# Mutating a minibinder against phosphoethanolamine N-methyltransferase

How do you bind a site that combines a strand edge with greasy patches and charged side chains? That is the problem on this face of a eukaryotic phosphoethanolamine N-methyltransferase. Backbone groups need aligned hydrogen-bond partners, nonpolar surfaces need covering, and charges need a partner or access to water.

Target sequence: MFQRIMSWLKPGGKLLITDYARSDSEPTPAFAAYIAQRGYDLRPIKAYGRLLEEAGFVDVVAEDRTEQFIDCLDSELSRVEADKAAFVERFGEPGYSAVVDGWNDKLARARAGEQRWGLFVATKPLQ

Starting 63-residue minibinder: MFLLLYNSKKSDSSPEAFPREPISLSQIRLVKKIAKKYFPDADPKELEKAFKQLLKKYKKAFF

Predicted structure:
Amino acid sequence: MFQRIMSWLKPGGKLLITDYARSDSEPTPAFAAYIAQRGYDLRPIKAYGRLLEEAGFVDVVAEDRTEQFIDCLDSELSRVEADKAAFVERFGEPGYSAVVDGWNDKLARARAGEQRWGLFVATKPLQ
Amino acid sequence: MFLLLYNSKKSDSSPEAFPREPISLSQIRLVKKIAKKYFPDADPKELEKAFKQLLKKYKKAFF
């Protein structure tokens, strides 16, 4: 993947990625099952950054932004819950439950520290 | 995964990563603020164009 992105950039061009990641700890059996069910390839934030460096990117930024991600989900969840009737009218009760339950599960994994959210910035070398 | 490119060989046709789950409006606003910080030389109109295209996909996926 990163070699393909490199081929799309001019020298000195930049990428910005946000992506799911995981903690440095081995996943619990439940989290491992979730990762497999979703088809995710999750890795720790710093390992993600090292893969960018190994692909030849320079000035690599790899930051854990999970707290900002939690704040975003909390805000959206509060908005959807505050206007439940409007949401249910458009998407039905099962649609509302799927969104709310899914976001609550994601918040639980993020708050437990297993599921992370990373920011990555990198530059294609001038050469 | 969300991907943004700056100074690509094909800026109009830069690949856009599709997240497996919808990105919220709050996440889009946060990422836009971050992009302005890390891409200070990017034309503000080009950045707005890229995020407008992303918002179209968000609107379809969520509401």

All structures here are predictions, and each outcome is computed from the modelled interface rather than measured.

Initially, the binder's first strand pairs with the backbone of target K14, L16 and T18. Its first helix runs from target C72 and E76 across W117 to L119 and V121. Each variant is built from, and compared with, the parent sequence, meaning the best design so far. Mutations carry forward only when the modelled interaction gets stronger.

## L3W, L5W and L25Y

With L3W, L5W and L25Y together, the modelled interaction gets weaker. On the binder's first strand, L5 rests against target W8, L9 and L15, whereas W5 only grazes the surface. Binder W3 keeps target I17 but trades I5 for L16, and Y25, in the first helix, finds no lasting partner. Poorly fitting rings on the strand may be responsible, though the mutations aren't separated here.

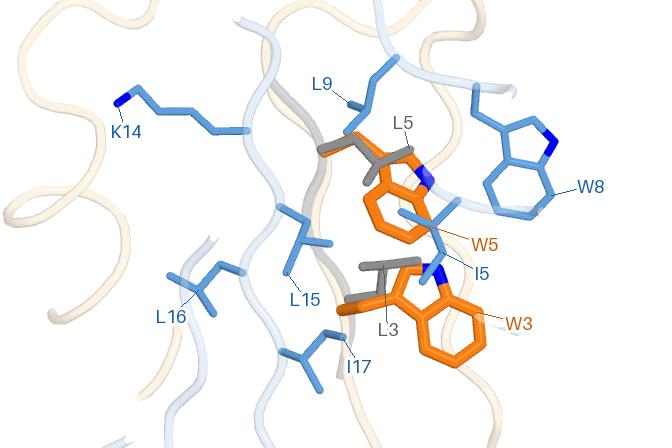
Binder L5W and L3W near target I5, W8, L9 and I17, with old side chains gray, new ones orange and target residues blue. In every panel, a dashed line is a polar contact in that particular model; only those that persist from model to model count as bonds in the text.

## S26V, F39Y and F62Y

Combining S26V, F39Y and F62Y makes the modelled interaction much weaker. Binder S26, in the first helix, hydrogen-bonds to target E76. Valine still packs there but has no hydroxyl to offer the carboxylate, a plausible cost. In the binder's loops, Y39 adds a hydrogen bond to the target L15 backbone, while Y62 loses the contact F62 has with target W103.

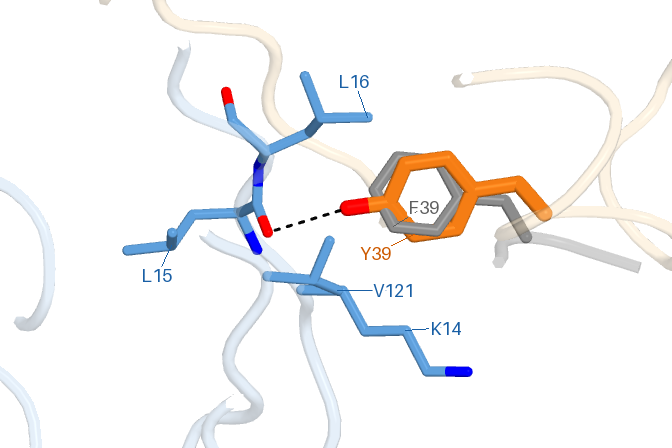
Binder F39Y beside target K14, L15, L16 and V121.

## L25F

L25F alone weakens the modelled interaction. Leucine and phenylalanine both merely brush target E76 from this helix position. Nearby, binder Q27 loses target C72 and binder S24 gains target W103, just as in the variant containing L25Y. That suggests an aromatic ring here nudges the start of the helix.

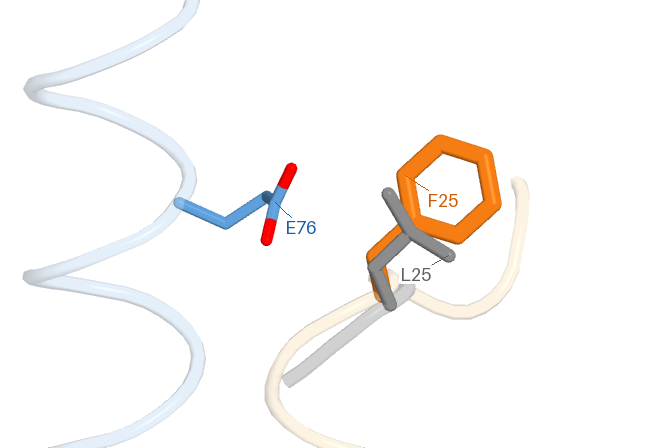
Binder L25F and target E76.

## L3W and S8K

The modelled interaction gets weaker with L3W plus S8K. Binder W3 keeps leucine's contacts with target I5 and I17 and adds M1, W8 and L15, while loop residue K8 stays as peripheral as the serine. Elsewhere, packing is lost between binder S26 and target E76, and target F87 switches from binder F63 to F62. Touching more residues locally doesn't guarantee a better overall fit.

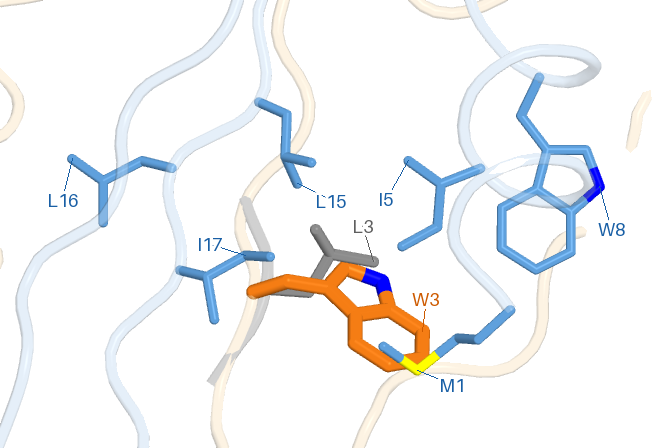
Binder L3W among target M1, I5, W8, L15 and I17.

## F2M

F2M leaves the modelled interaction about the same. This strand position keeps its backbone hydrogen bond to target T18, which needs no particular side chain. Methionine gives up the ring's contact with target L16, but binder L4 picks that residue up, possibly compensating.

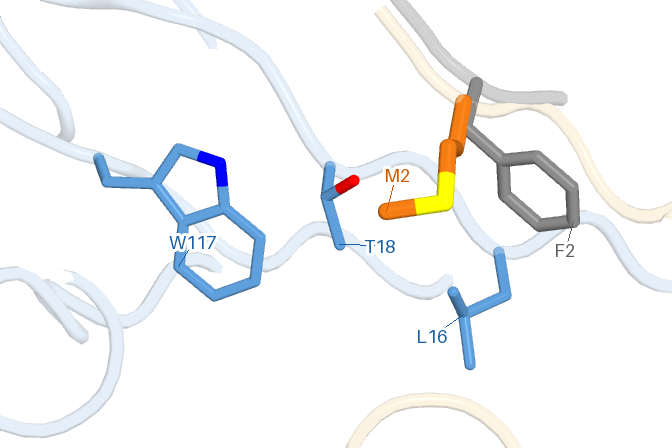
Binder F2M near target L16, T18 and W117.

## F2W

F2W gives a weaker modelled interaction. Like methionine, tryptophan preserves the backbone bond to target T18 and loses target L16. This time no other binder residue steps in, which may explain the difference.

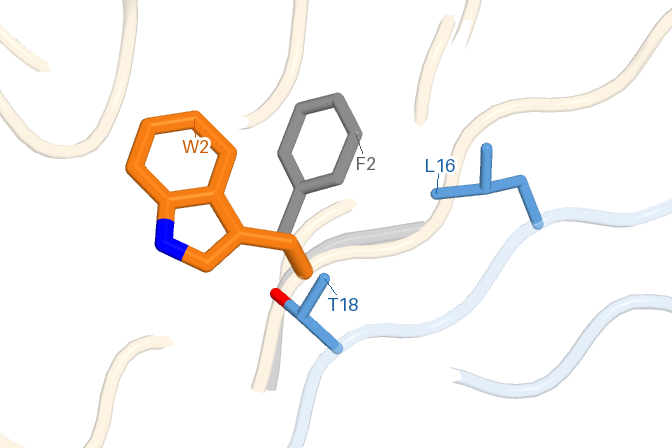
Binder F2W beside target L16 and T18.

## Y6W and I34W

With Y6W and I34W, the modelled interaction gets stronger, and this variant becomes the parent sequence. In the binder's first helix, I34 reaches only target L119, while W34 spans T18, R65, W117 and L119. A broad indole suits such a mix of aliphatic, aromatic and arginine surfaces.

On the strand, binder W6 retains the backbone bond to target K14 and now also lies against that lysine. Binder Q27 gains target W117, although binder E21 loses its salt bridge to target R38. Either tryptophan, or both, could supply the gain.

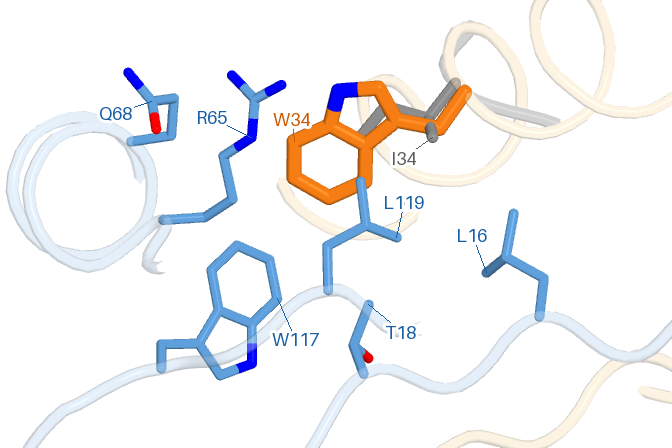
Binder I34W among target T18, R65, W117 and L119.

## L3V and E21R

L3V with E21R produces little change in the modelled interaction. The shorter binder V3 holds target I17 but lets go of I5. Binder loop residue E21 hydrogen-bonds to target Y20 and Y40, and arginine drops those bonds while bringing a positive charge near target R38. These look like losses, so the contacts don't explain the tolerance.

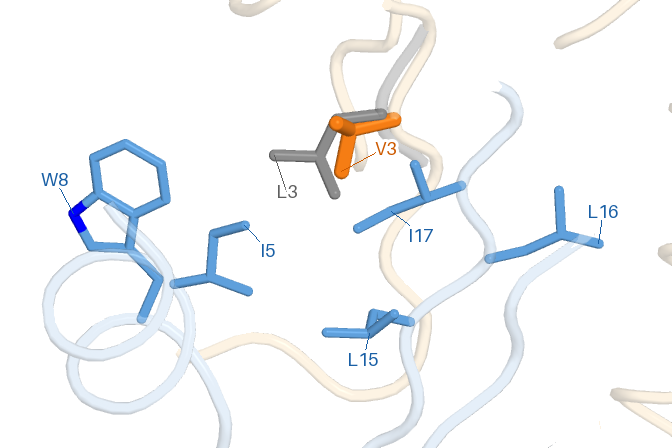
Binder L3V near target I5, W8, L15 and I17.

## L4R, F18L and W34F

The variant carrying L4R, F18L and W34F has a weaker modelled interaction. Binder F34 touches the same target residues as tryptophan, and position 18, on the second strand, has no stable contact either way. However, the pose moves: binder R4 adds a backbone bond to target T18 alongside L16, and binder M1 leaves target M1, I17 and D19. Altered strand pairing may matter more than the smaller ring.

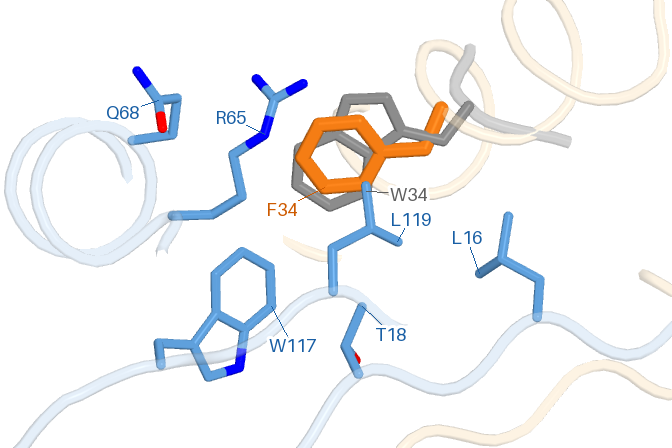
Binder W34F with target T18, R65, W117 and L119.

## L4N and K9L

L4N and K9L together make the modelled interaction weaker. Binder loop residue K9 bonds to the backbone of target W8 and rests on W8 and L9; the leucine instead meets target M1 and Y48 in a shifted pose. Binder N4 adds a backbone bond to target T18, and binder F2 gains one to target K14. The strand appears to slip, perhaps because asparagine favors strands less than leucine, or because the loop loses its anchor.

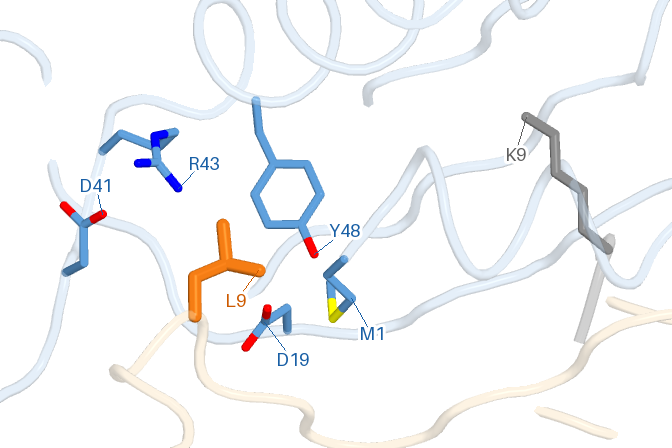
Binder K9L near target M1, D19 and Y48, with the old binder laid onto the new pose.

## K9Y, W34E and F63Q

The modelled interaction gets much weaker with K9Y, W34E and F63Q. Binder E34 forms a salt bridge with target R65 and keeps L119, but gives up T18 and W117. The binder also repositions, with Y9 on target M1 instead of W8 and L9. Its terminal residue 63 has no steady partner before or after. The new charge pair apparently cannot offset the lost packing and displaced loop.

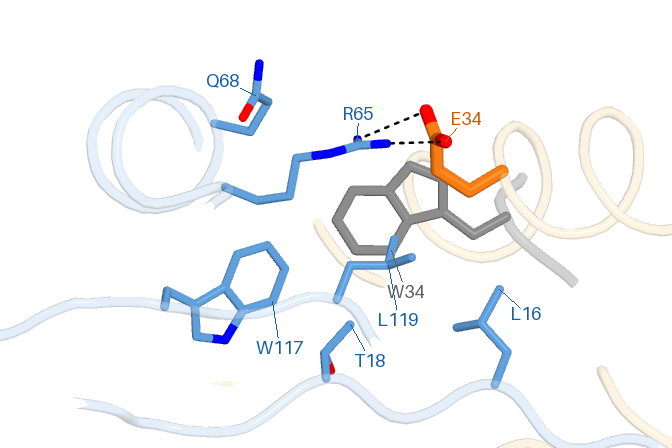
Binder W34E near target T18, R65, W117 and L119.

## F2E, A35G and Y38H

Introducing F2E, A35G and Y38H makes the modelled interaction far weaker. The variant cannot be placed reliably, so its contacts are unknown. In the parent sequence, binder F2 pairs with target T18, binder A35 skims target L16, and binder Y38 covers target V61 and V121. A charge on the strand, a helix-loosening glycine and a more polar ring over the valines could each contribute.

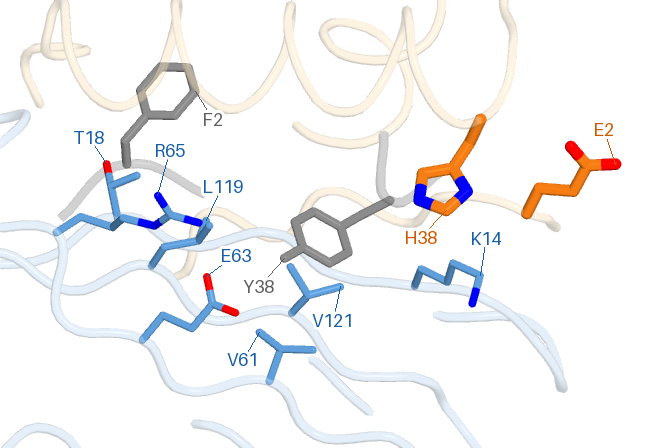
Binder Y38H and F2E laid onto the earlier design's pose, near target T18, V61 and V121.

## L3M, L4I and Y38F

L3M, L4I and Y38F yield a weaker modelled interaction. Binder F38 keeps target V61 and V121 and adds L119, but the strand rearranges as the pose shifts. Binder M3 now makes backbone bonds to target K14 and L16, while binder I4 only leans on L16, and binder M1 leaves its original partners. Even conservative mutations can apparently change the register, meaning which residues pair across strands.

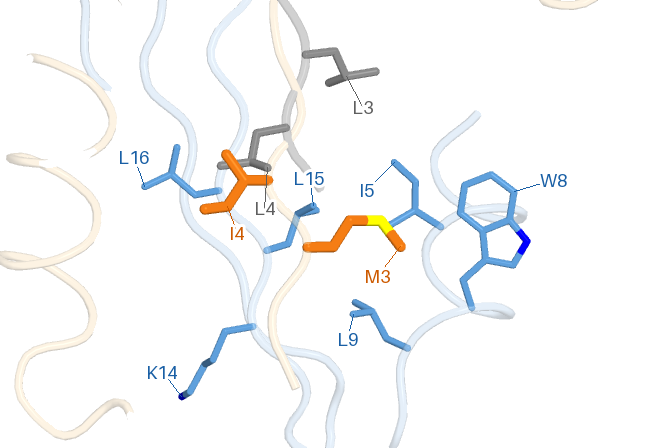
Binder L3M and L4I near target W8, K14, L15 and L16, with the old binder laid onto the new pose.

## P15L

P15L strengthens the modelled interaction and joins the parent sequence. Binder P15, on the second strand, touches target W8 in the starting design, but by this stage neither proline nor leucine has a steady contact. The interface offers no clear explanation, since binder E21 and L30 actually lose packing on target Y20 and C72, respectively. Restoring the backbone NH that proline lacks may help the binder's own strand form.

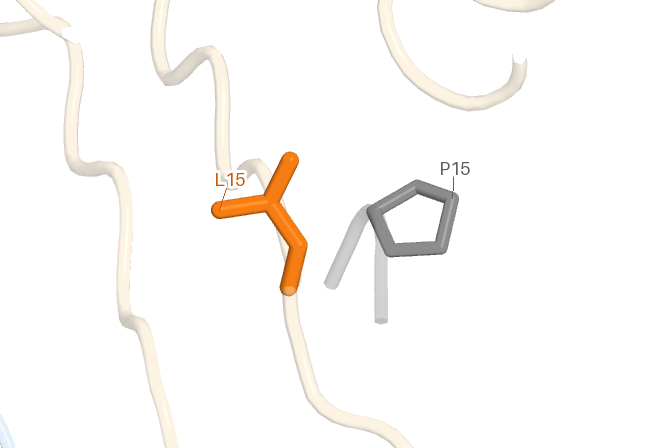
Binder P15L with the old binder laid onto the new pose and no target residue close enough to draw.

## N7Q and F63P

After N7Q and F63P, the modelled interaction is essentially unchanged. Binder loop residue Q7 still touches target K10 but lacks asparagine's backbone bond to it. At the binder's terminus, P63 settles on target F87, whereas F63 only grazes target R79 and W103. The loss and gain may cancel, or both may be minor.

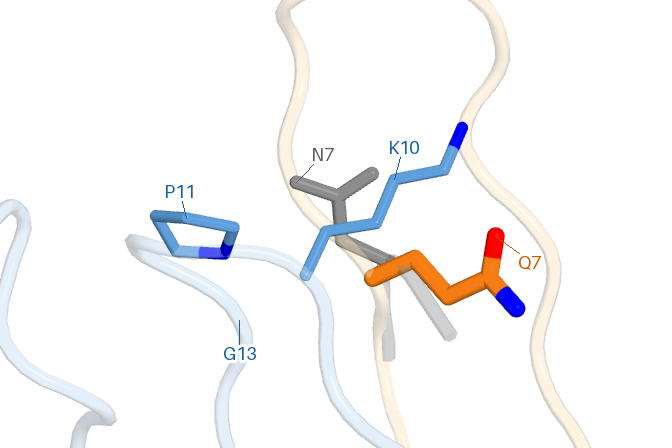
Binder N7Q beside target K10, P11 and G13.

## S24L

S24L makes no appreciable difference to the modelled interaction. In the loop before the binder's first helix, serine touches target E76, while leucine also reaches C72, L73 and W103. Binder L30 regains target C72 too. Perhaps crowding a carboxylate with a nonpolar group offsets the added packing.

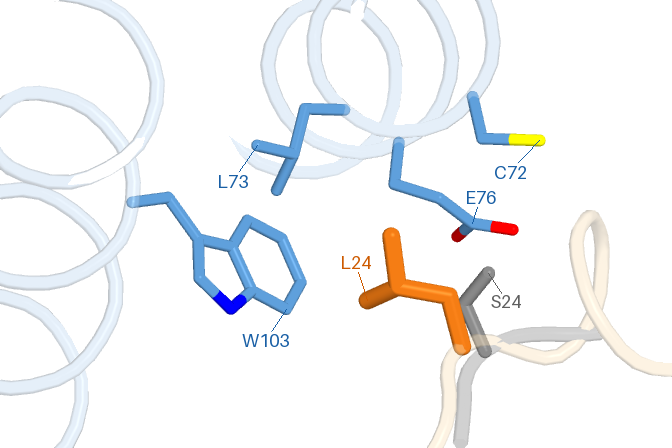
Binder S24L among target C72, L73, E76 and W103.

## S24L and F62G

Pairing S24L with F62G also leaves the modelled interaction about level. Binder L24 repeats its contacts with target C72, L73, E76 and W103. In the binder's tail, F62 has no persistent partner and G62 only brushes target R90 and F91. Comparison with S24L alone suggests that this ring is dispensable here.

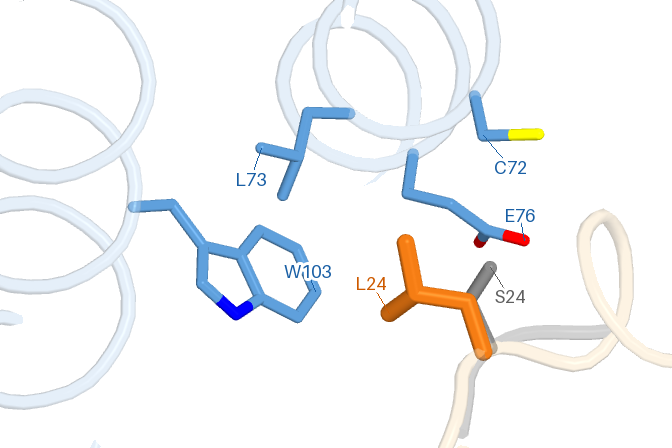
Binder S24L in the double mutant, with target C72, L73, E76 and W103.

## N7Q, A50V and K59R

The modelled interaction gets stronger with N7Q, A50V and K59R, and all three are kept. Binder Q7 now preserves the backbone bond to target K10, and its packing moves from K10 to G13. Binder S26 gains a hydrogen bond to the target C72 backbone. Positions 50 and 59, in the binder's second helix, have no stable target contact before or after, so any effect is probably indirect. N7Q brings no gain alongside F63P and cannot take sole credit.

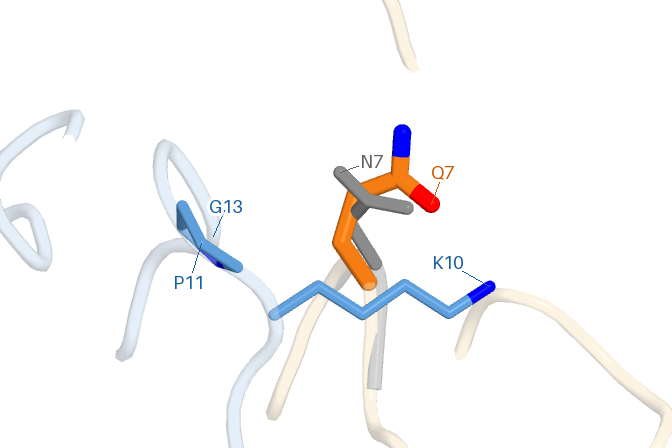
Binder N7Q in the triple mutant, near target K10, P11 and G13.

## What this target wants from a binder

The best design carries Y6W, N7Q, P15L, I34W, A50V and K59R. Its modelled interaction is much stronger than the starting design's, and its interface is predicted with confidence.

Final sequence: MFLLLWQSKKSDSSLEAFPREPISLSQIRLVKKWAKKYFPDADPKELEKVFKQLLKKYRKAFF

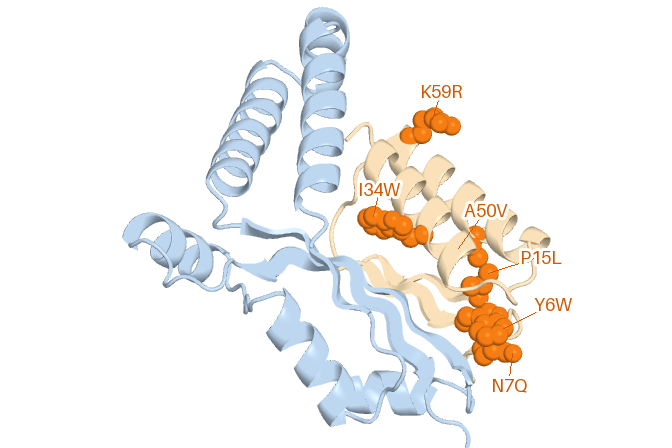
The final complex, with the target pale blue, the binder pale orange and side chains that differ from the start as orange spheres.

The predictions favor a strand held in register, with binder positions 2, 4 and 6 bonded to the backbone of target T18, L16 and K14. Between them, moderately sized aliphatic residues, binder L3 and L5, cover target I5, I17, W8, L9 and L15. Binder W6 lies against target K14, and binder positions 7 and 9 extend the backbone bonding to target K10 and W8.

Along the helix, the favored design is polar at one end and aromatic at the other. Binder S26 offers a hydroxyl to target E76, while binder Q27 and L30 cover target C72 and W117. Binder W34 spans target T18, R65, W117 and L119, followed by binder Y38 on target V61 and V121 and binder F39 on target K14 to L16. Away from steady contact, leucine is preferred to proline at binder position 15.

The predictions argue against tryptophan at binder position 2 and an aromatic ring at 25. With less certainty, because the mutations come in groups, they also disfavor tryptophan at 3 or 5, replacing L4, K9 or S26, and putting small or charged residues along the helix face from 34 to 38.